# Recognition of a Comamonadaceae response regulator by a minibinder

The target is a response regulator from Comamonadaceae, possibly a single domain of it.

Target sequence: MKLSDLSILVVDDDVFTQDLLTEMLGSLGITRVQCANNGHSALALLAKQPQPPHAIICDVFMPDMDGIELINALAAQRYPGGLVLLSGVDMQMLSLAKDIAQASEVTVLGAFVKPVATPVLAVALENML

Starting binder: MSLKDAIREELGKLEDNEDNRLLRRVAEEVLEEMPMEPTKLDLLIFFFRLLKRAYKEFPDPGKAPEVFQEFYSKSSEELFKKADELAAQ

Co-folded model of the target and the binder:
Amino acid sequence: MKLSDLSILVVDDDVFTQDLLTEMLGSLGITRVQCANNGHSALALLAKQPQPPHAIICDVFMPDMDGIELINALAAQRYPGGLVLLSGVDMQMLSLAKDIAQASEVTVLGAFVKPVATPVLAVALENML
Amino acid sequence: MSLKDAIREELGKLEDNEDNRLLRRVAEEVLEEMPMEPTKLDLLIFFFRLLKRAYKEFPDPGKAPEVFQEFYSKSSEELFKKADELAAQ
């Protein structure tokens, strides 16, 4: 399996960030990309799919259902894929979110302060191969 | 005494001023969701939500009142140590 075979769910309330991440993934050959505006929408998309996405790229700081609530739901479902955590605020919130995901036994592929560079994202996603 | 009750007791010891009243309100909002016997995971979630609410009140940590400064700089390890100290009383 190669990077272009991955299916990705992007969870971010900022449409500009959704579009940027989709373009970045496209430059890596990844075309199976879905976007959700919040954790509730992300969970609804997950429930509709016969197979879960290989990875979820999630902003930890969202005004509605935040990334922590999404992490808890993924843990409860025993989500088999990997999680990439993004934060626009700072490293400490990102560090706490990473610790929470790891304590919940959700696979963390990486945790990055936005903006994330395309090569950095590629390296993180390669752990799913 | 539960960790939840111990935290409330410490908040009650704070001097009555505007900054401390705000801290008590922010902390109590987040504390409401904490179980009486929290696991380490529950504590991590509590710390994350507390920090999130502090950023909502003070997006620039450098401008936050001193009573909020520890939220922006404490590690998970330091926070667990403090929780253990409060639980031991």

All structures and effects on binding described here are computed predictions, not laboratory measurements.

## The edges near target Asp90 and Ile100

The first step alters the binder by Tyr72 to His, and its predicted grip on the target tightens. Tyr72, in helix 4, only grazes target Gln92, whereas histidine hydrogen-bonds to Asp90 in a target loop. Binder Tyr55 also gains contact with target Phe61. The new polar pairing plausibly helps, and His72 is carried forward.

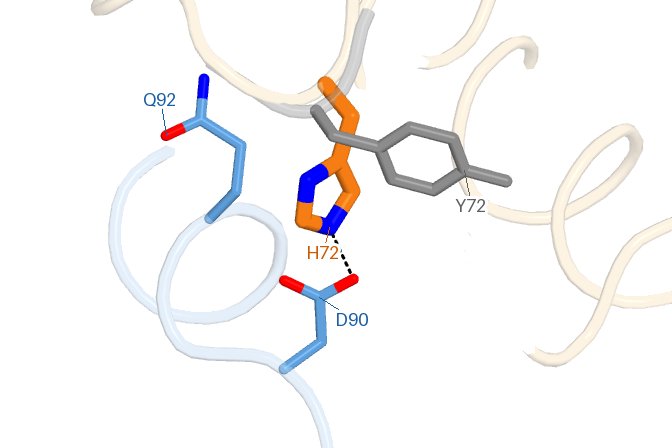
Tyr72 to His, with the old side chain in gray, the new one in orange, and target Asp90 and Gln92 in blue. Here and below, any dashes link polar atoms that lie close in one sampled model; the text goes by what most predictions agree on, which may be fewer bonds.

After Leu41 to Val, the binder shows about the same predicted affinity as the best design so far. This helix 3 residue trades contact with target Ile100 for Ala103, and one hydrophobic contact seems to replace the other. Leucine stays.

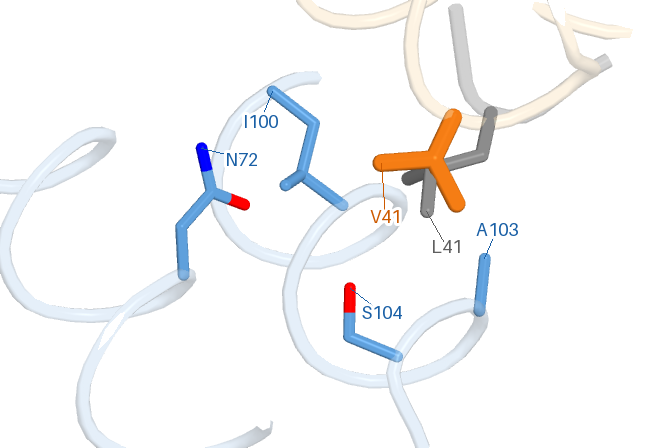
Leu41 to Val beside target Asn72, Ile100, Ala103 and Ser104.

## Helix 3 and the target's hydrophobic face

Following Glu37 to Val, Phe47 to Met and Leu51 to Phe, the binder is expected to bind about as tightly as before. Its loop position 37 makes no lasting target contact in either form. Met47 retains little of the old contact with target Leu96, but the larger Phe51 reaches that residue while keeping target Gln92 and Met93. These shifts may cancel, and none of the mutations is kept.

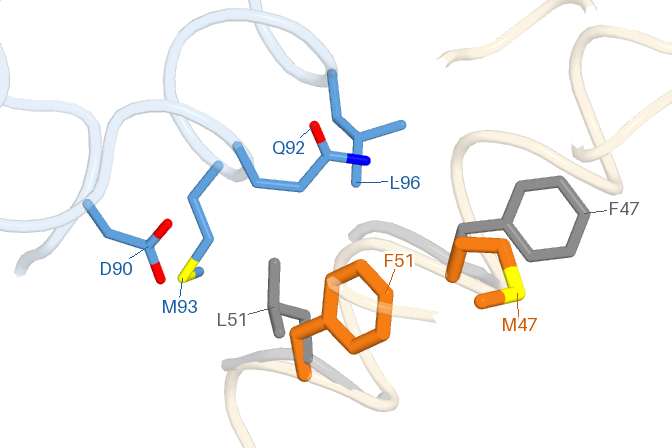
Leu51 to Phe and Phe47 to Met near target Gln92, Met93 and Leu96.

The next step tries Leu41 to Phe, Lys52 to Phe and Tyr55 to His; modelled binding drops. Phe41 adds contact with target Ala103, while His55 loses target Val89. Phe52 keeps the lysine's packing partners but cannot form its salt bridge to target Asp66 or its hydrogen bond to the target's Met62 backbone. That polar loss is a plausible cause, though the step does not isolate it.

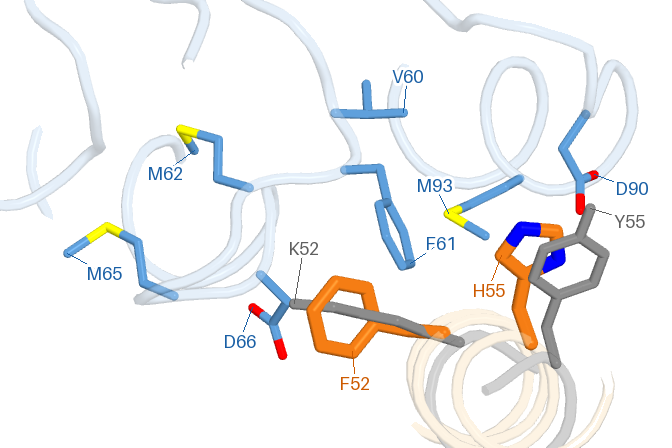
Lys52 to Phe and Tyr55 to His near target Phe61, Met62, Asp66 and Met93.

Leu44 to Ile, compared with the best design so far, produces much looser predicted binding. Isoleucine still rests against target Asp99 and Ile100 and even adds Leu96, so the contacts do not explain the loss. Branching close to the backbone may suit this helical site poorly.

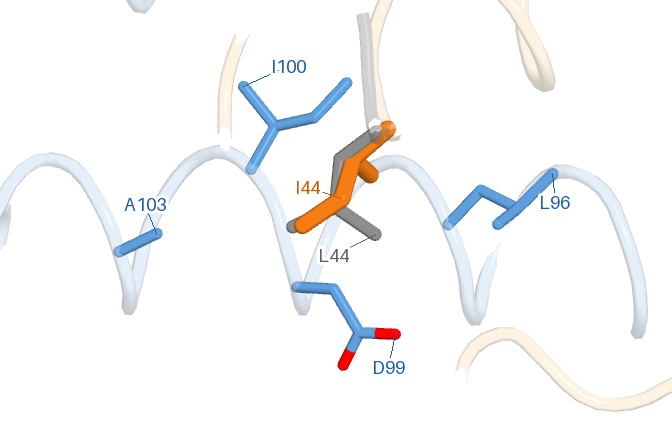
Leu44 to Ile among target Leu96, Asp99, Ile100 and Ala103.

The prediction for Leu44 to Gly, Ile45 to Leu and Phe48 to Tyr is that together they greatly weaken binding. The variant cannot be placed reliably on the target. In the best design so far, binder Leu44 and Ile45 both meet target Ile100, and Phe48 nestles among target Val60, Ile68, Met93, Leu96, Ala97 and Ile100. Removing a side chain or bringing a hydroxyl into this nonpolar patch could each be costly.

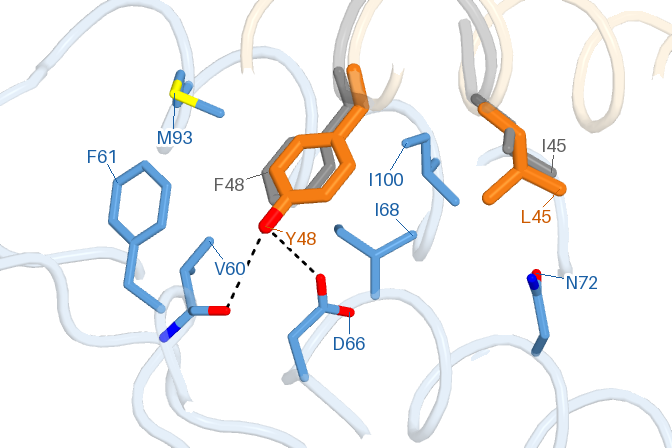
Phe48 to Tyr and Ile45 to Leu with target Val60, Ile68, Met93 and Ile100.

The binder is next altered by Leu41 to Phe, Phe47 to Leu and Lys74 to Val, and its computed grip loosens sharply. Phe41 adds target Asn72, Leu47 still meets target Leu96, and Val74 preserves the backbone hydrogen bond to target Gln92. Elsewhere, packing is lost between binder Ile45 and target Ile100, and between binder Lys52 and target Asp66. The earlier Phe41 variant also loses that Ile45 contact, hinting that the ring crowds its neighbor, but neither step tests it alone.

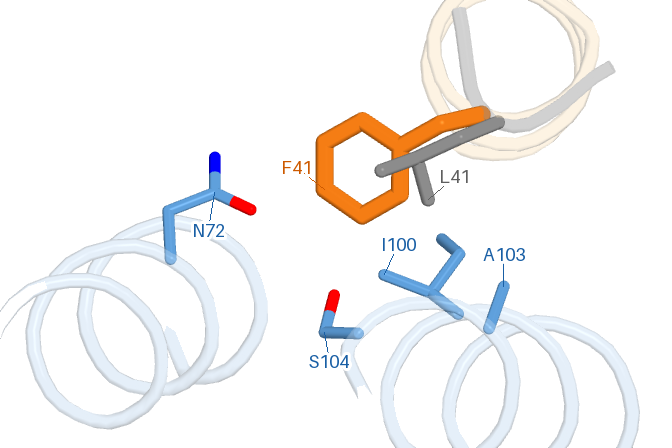
Leu41 to Phe beside target Asn72, Ile100 and Ala103.

## The acidic rim around target Asp66

After Lys52 to Arg, predicted affinity is about level with the best design so far. Arginine gives up the salt bridge to target Asp66 but hydrogen-bonds to the target backbone at Pro63 as well as Met62. Its broad guanidinium group appears to make an even trade, and lysine stays.

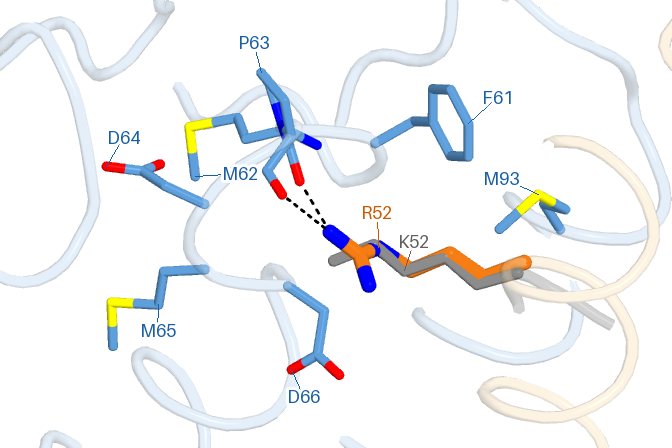
Lys52 to Arg near target Phe61, Met62, Pro63 and Asp66.

Following Arg49 to Tyr, the binder is expected to hold the target about as tightly as before. A salt bridge from helix 3 to target Glu69 gives way to a hydrogen bond with Asp66 and packing against Asp66 and Ile68. Meanwhile, binder Ile45 loses target Ile68, and binder Lys52 loses its bond to the target's Met62 backbone. Tyrosine seems to gain at its neighbors' expense and is not kept.

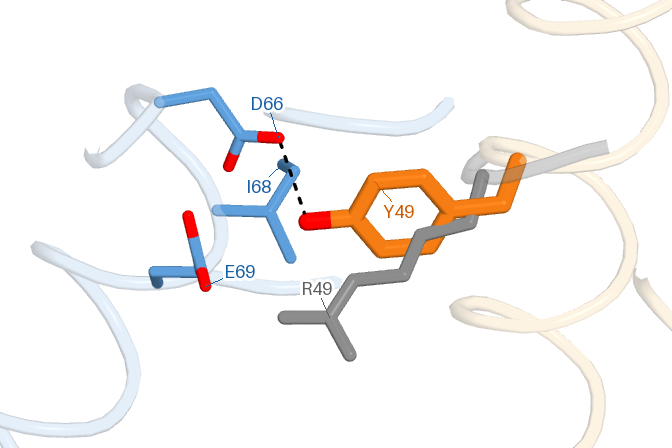
Arg49 to Tyr near target Asp66, Ile68 and Glu69.

## The flanks of the hydrophobic face

The next step tries Leu44 to Tyr; modelled binding falls steeply. Tyrosine keeps target Ile100 but exchanges Asp99 for Ala103. Together with the isoleucine result, this suggests that the site depends on leucine's shape, which added bulk cannot replace.

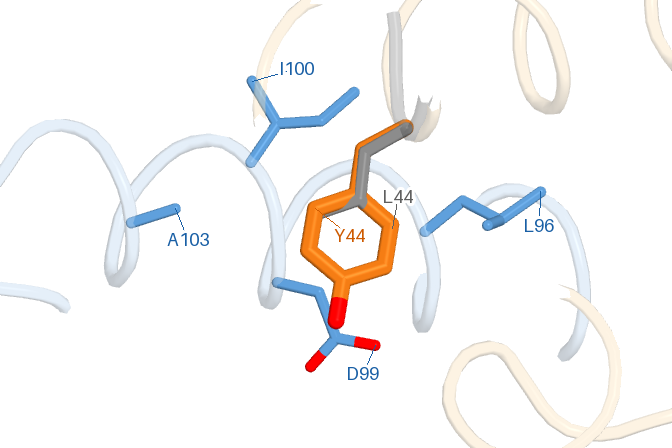
Leu44 to Tyr among target Leu96, Asp99, Ile100 and Ala103.

Combining Arg49 to Lys, Tyr55 to Arg and Ser76 to Gly produces much looser predicted binding than the best design so far. Lys49 loses the salt bridge to target Glu69, and Gly76 loses the hydrogen bond to target Asp99. Arg55 pairs with target Asp90 but gives up packing against target Phe61 and Val89. The new salt bridge apparently cannot cover these losses, and glycine may also destabilize helix 4.

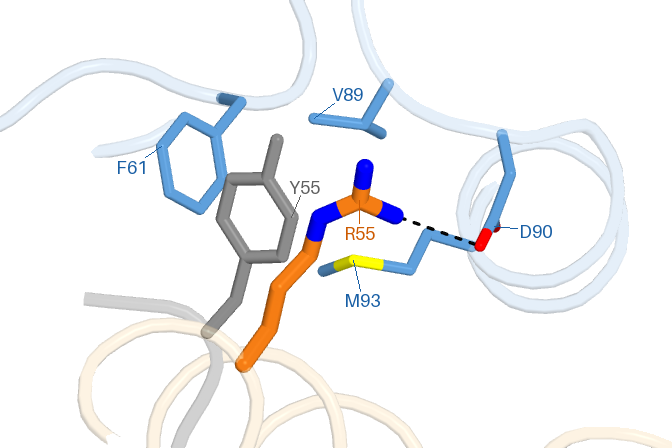
Tyr55 to Arg near target Phe61, Val89, Asp90 and Met93.

The prediction for Lys56 to Arg is that it leaves binding essentially unchanged. This helix 3 lysine merely brushes target Phe61 and Pro63, and arginine finds no stable partner. Little seems to be at stake here, and lysine stays.

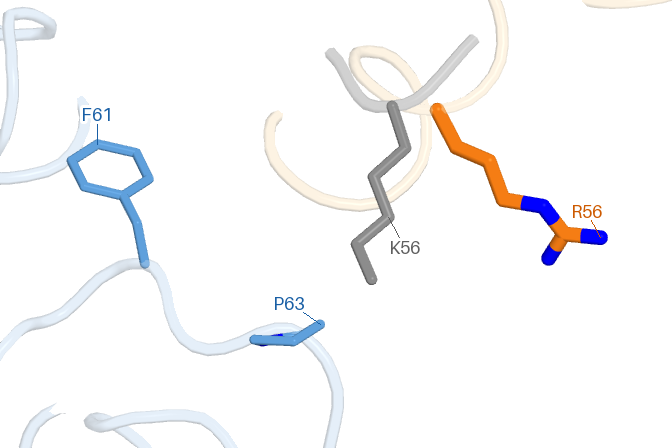
Lys56 to Arg near target Phe61 and Pro63.

## Helix 4 and target Gln92

The binder is altered by Pro65 to Lys, Glu66 to Lys and His72 to Tyr, and its predicted grip tightens. Lys65 lightly touches target Asp90, while position 66 still has no lasting contact. The restored Tyr72 and binder Phe68 now both lie against target Gln92, although hydrogen bonds from binder Lys74 and Ser76 are lost. Added positive charge may suit this acidic target, and replacing proline may let helix 4 settle differently. All three mutations are carried forward, with their separate contributions unresolved.

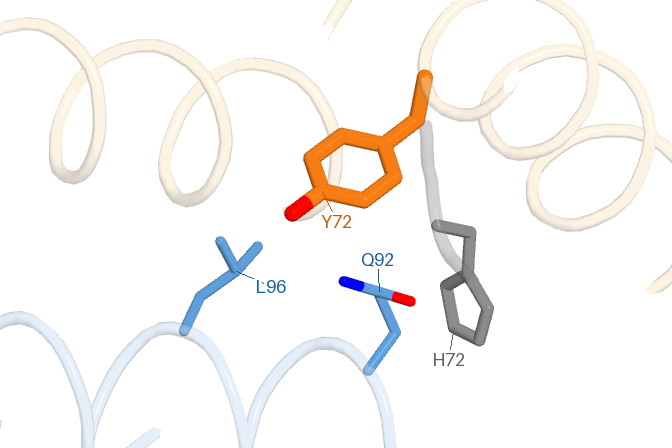
His72 to Tyr near target Gln92 and Leu96, with the old binder laid onto the new pose.

## The central contacts and their polar border

After Leu44 to Ala, the binder shows a large loss in predicted affinity relative to the best design so far. No reliable bound arrangement emerges. A methyl group is probably too short to fill leucine's place against target Asp99 and Ile100, which again points to shape.

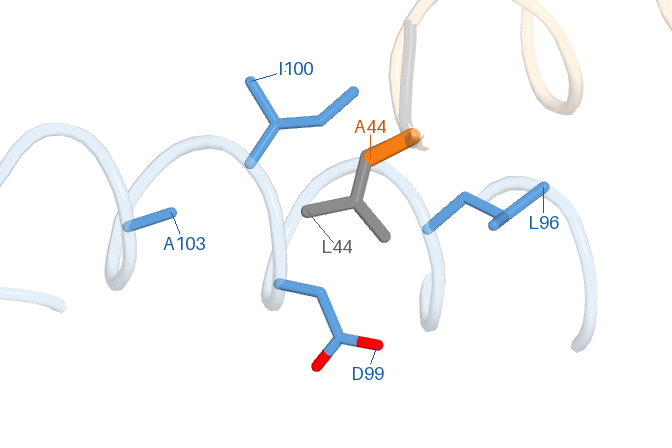
Leu44 to Ala, laid onto the earlier design's pose, near target Leu96, Asp99 and Ile100.

Following Arg49 to Glu, Gln69 to Glu and Tyr72 to His, the binder is expected to bind far less tightly. Glu49 brings a negative charge close to target Asp66. In helix 4, Glu69 loses the glutamine's hydrogen bond to target Gln92, and His72 only skims that residue. Since His72 is favorable in the first step, the new acids are likelier causes, though its surroundings now differ.

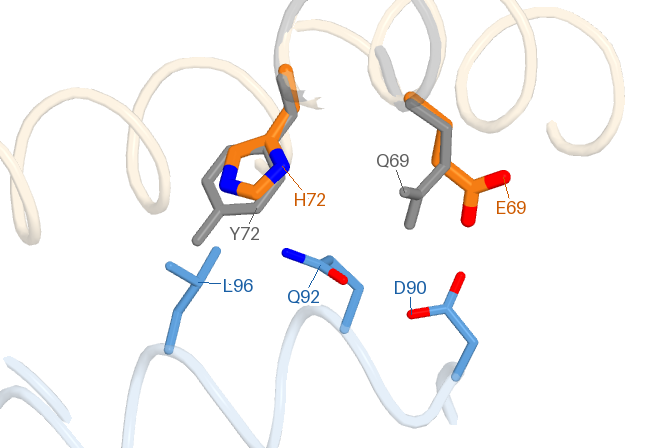
Tyr72 to His and Gln69 to Glu near target Asp90, Gln92 and Leu96.

The prediction for Phe47 to Leu, Phe48 to Met and Lys52 to Pro is that they weaken binding severely. The variant's placement is too uncertain to assign contacts. The mutations remove the rings that cover target Leu96 and its neighbors, along with the charge that pairs with target Asp66. Proline may also distort helix 3, so no single cause can be named.

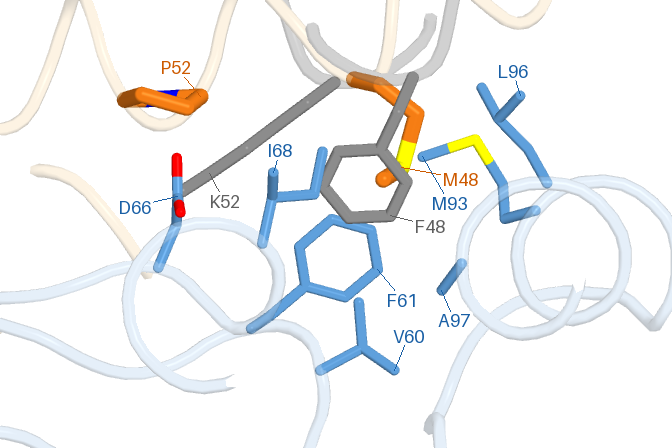
Phe48 to Met and Lys52 to Pro with target Val60, Asp66, Ile68, Met93 and Leu96.

## The interface as a whole

The best design overall comes from the step combining Pro65 to Lys, Glu66 to Lys and His72 to Tyr. With Tyr72 restored, it differs from the start only by Lys65 and Lys66, which together give far stronger predicted binding.

Final binder: MSLKDAIREELGKLEDNEDNRLLRRVAEEVLEEMPMEPTKLDLLIFFFRLLKRAYKEFPDPGKAKKVFQEFYSKSSEELFKKADELAAQ

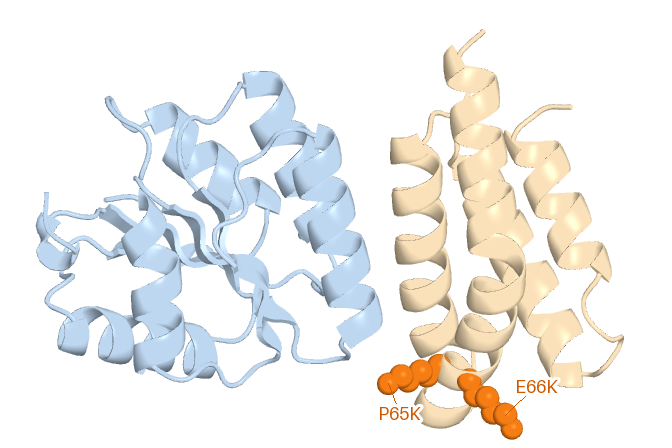
The final complex, with the target in pale blue, the binder in pale orange and side chains that differ from the start as orange spheres.

The predictions favor a hydrophobic helix 3 laid across target Ile68, Met93, Leu96 and Ile100. Binder Phe48 sits at its center, supported by Leu41, Ile45, Phe47 and Leu51, and position 44 calls for leucine over every alternative tried. Valine is tolerated at 41, as is Met47 paired with Phe51.

Around this core, they favor lysine or arginine at binder position 52 to bond with the target's Met62 backbone, and arginine or tyrosine at 49. The best design also sets Tyr55 against target Asp90, gathers Phe68, Gln69 and Tyr72 around target Gln92, and carries lysines at 65 and 66.

They disfavor shrinking, enlarging or rebranching binder Leu44. On the less direct evidence of combined mutations, they also argue against phenylalanine at 41, replacing Phe48 or Tyr55, losing the charge at 52, placing acids at 49 and 69, and introducing glycine or proline into the contacting helices.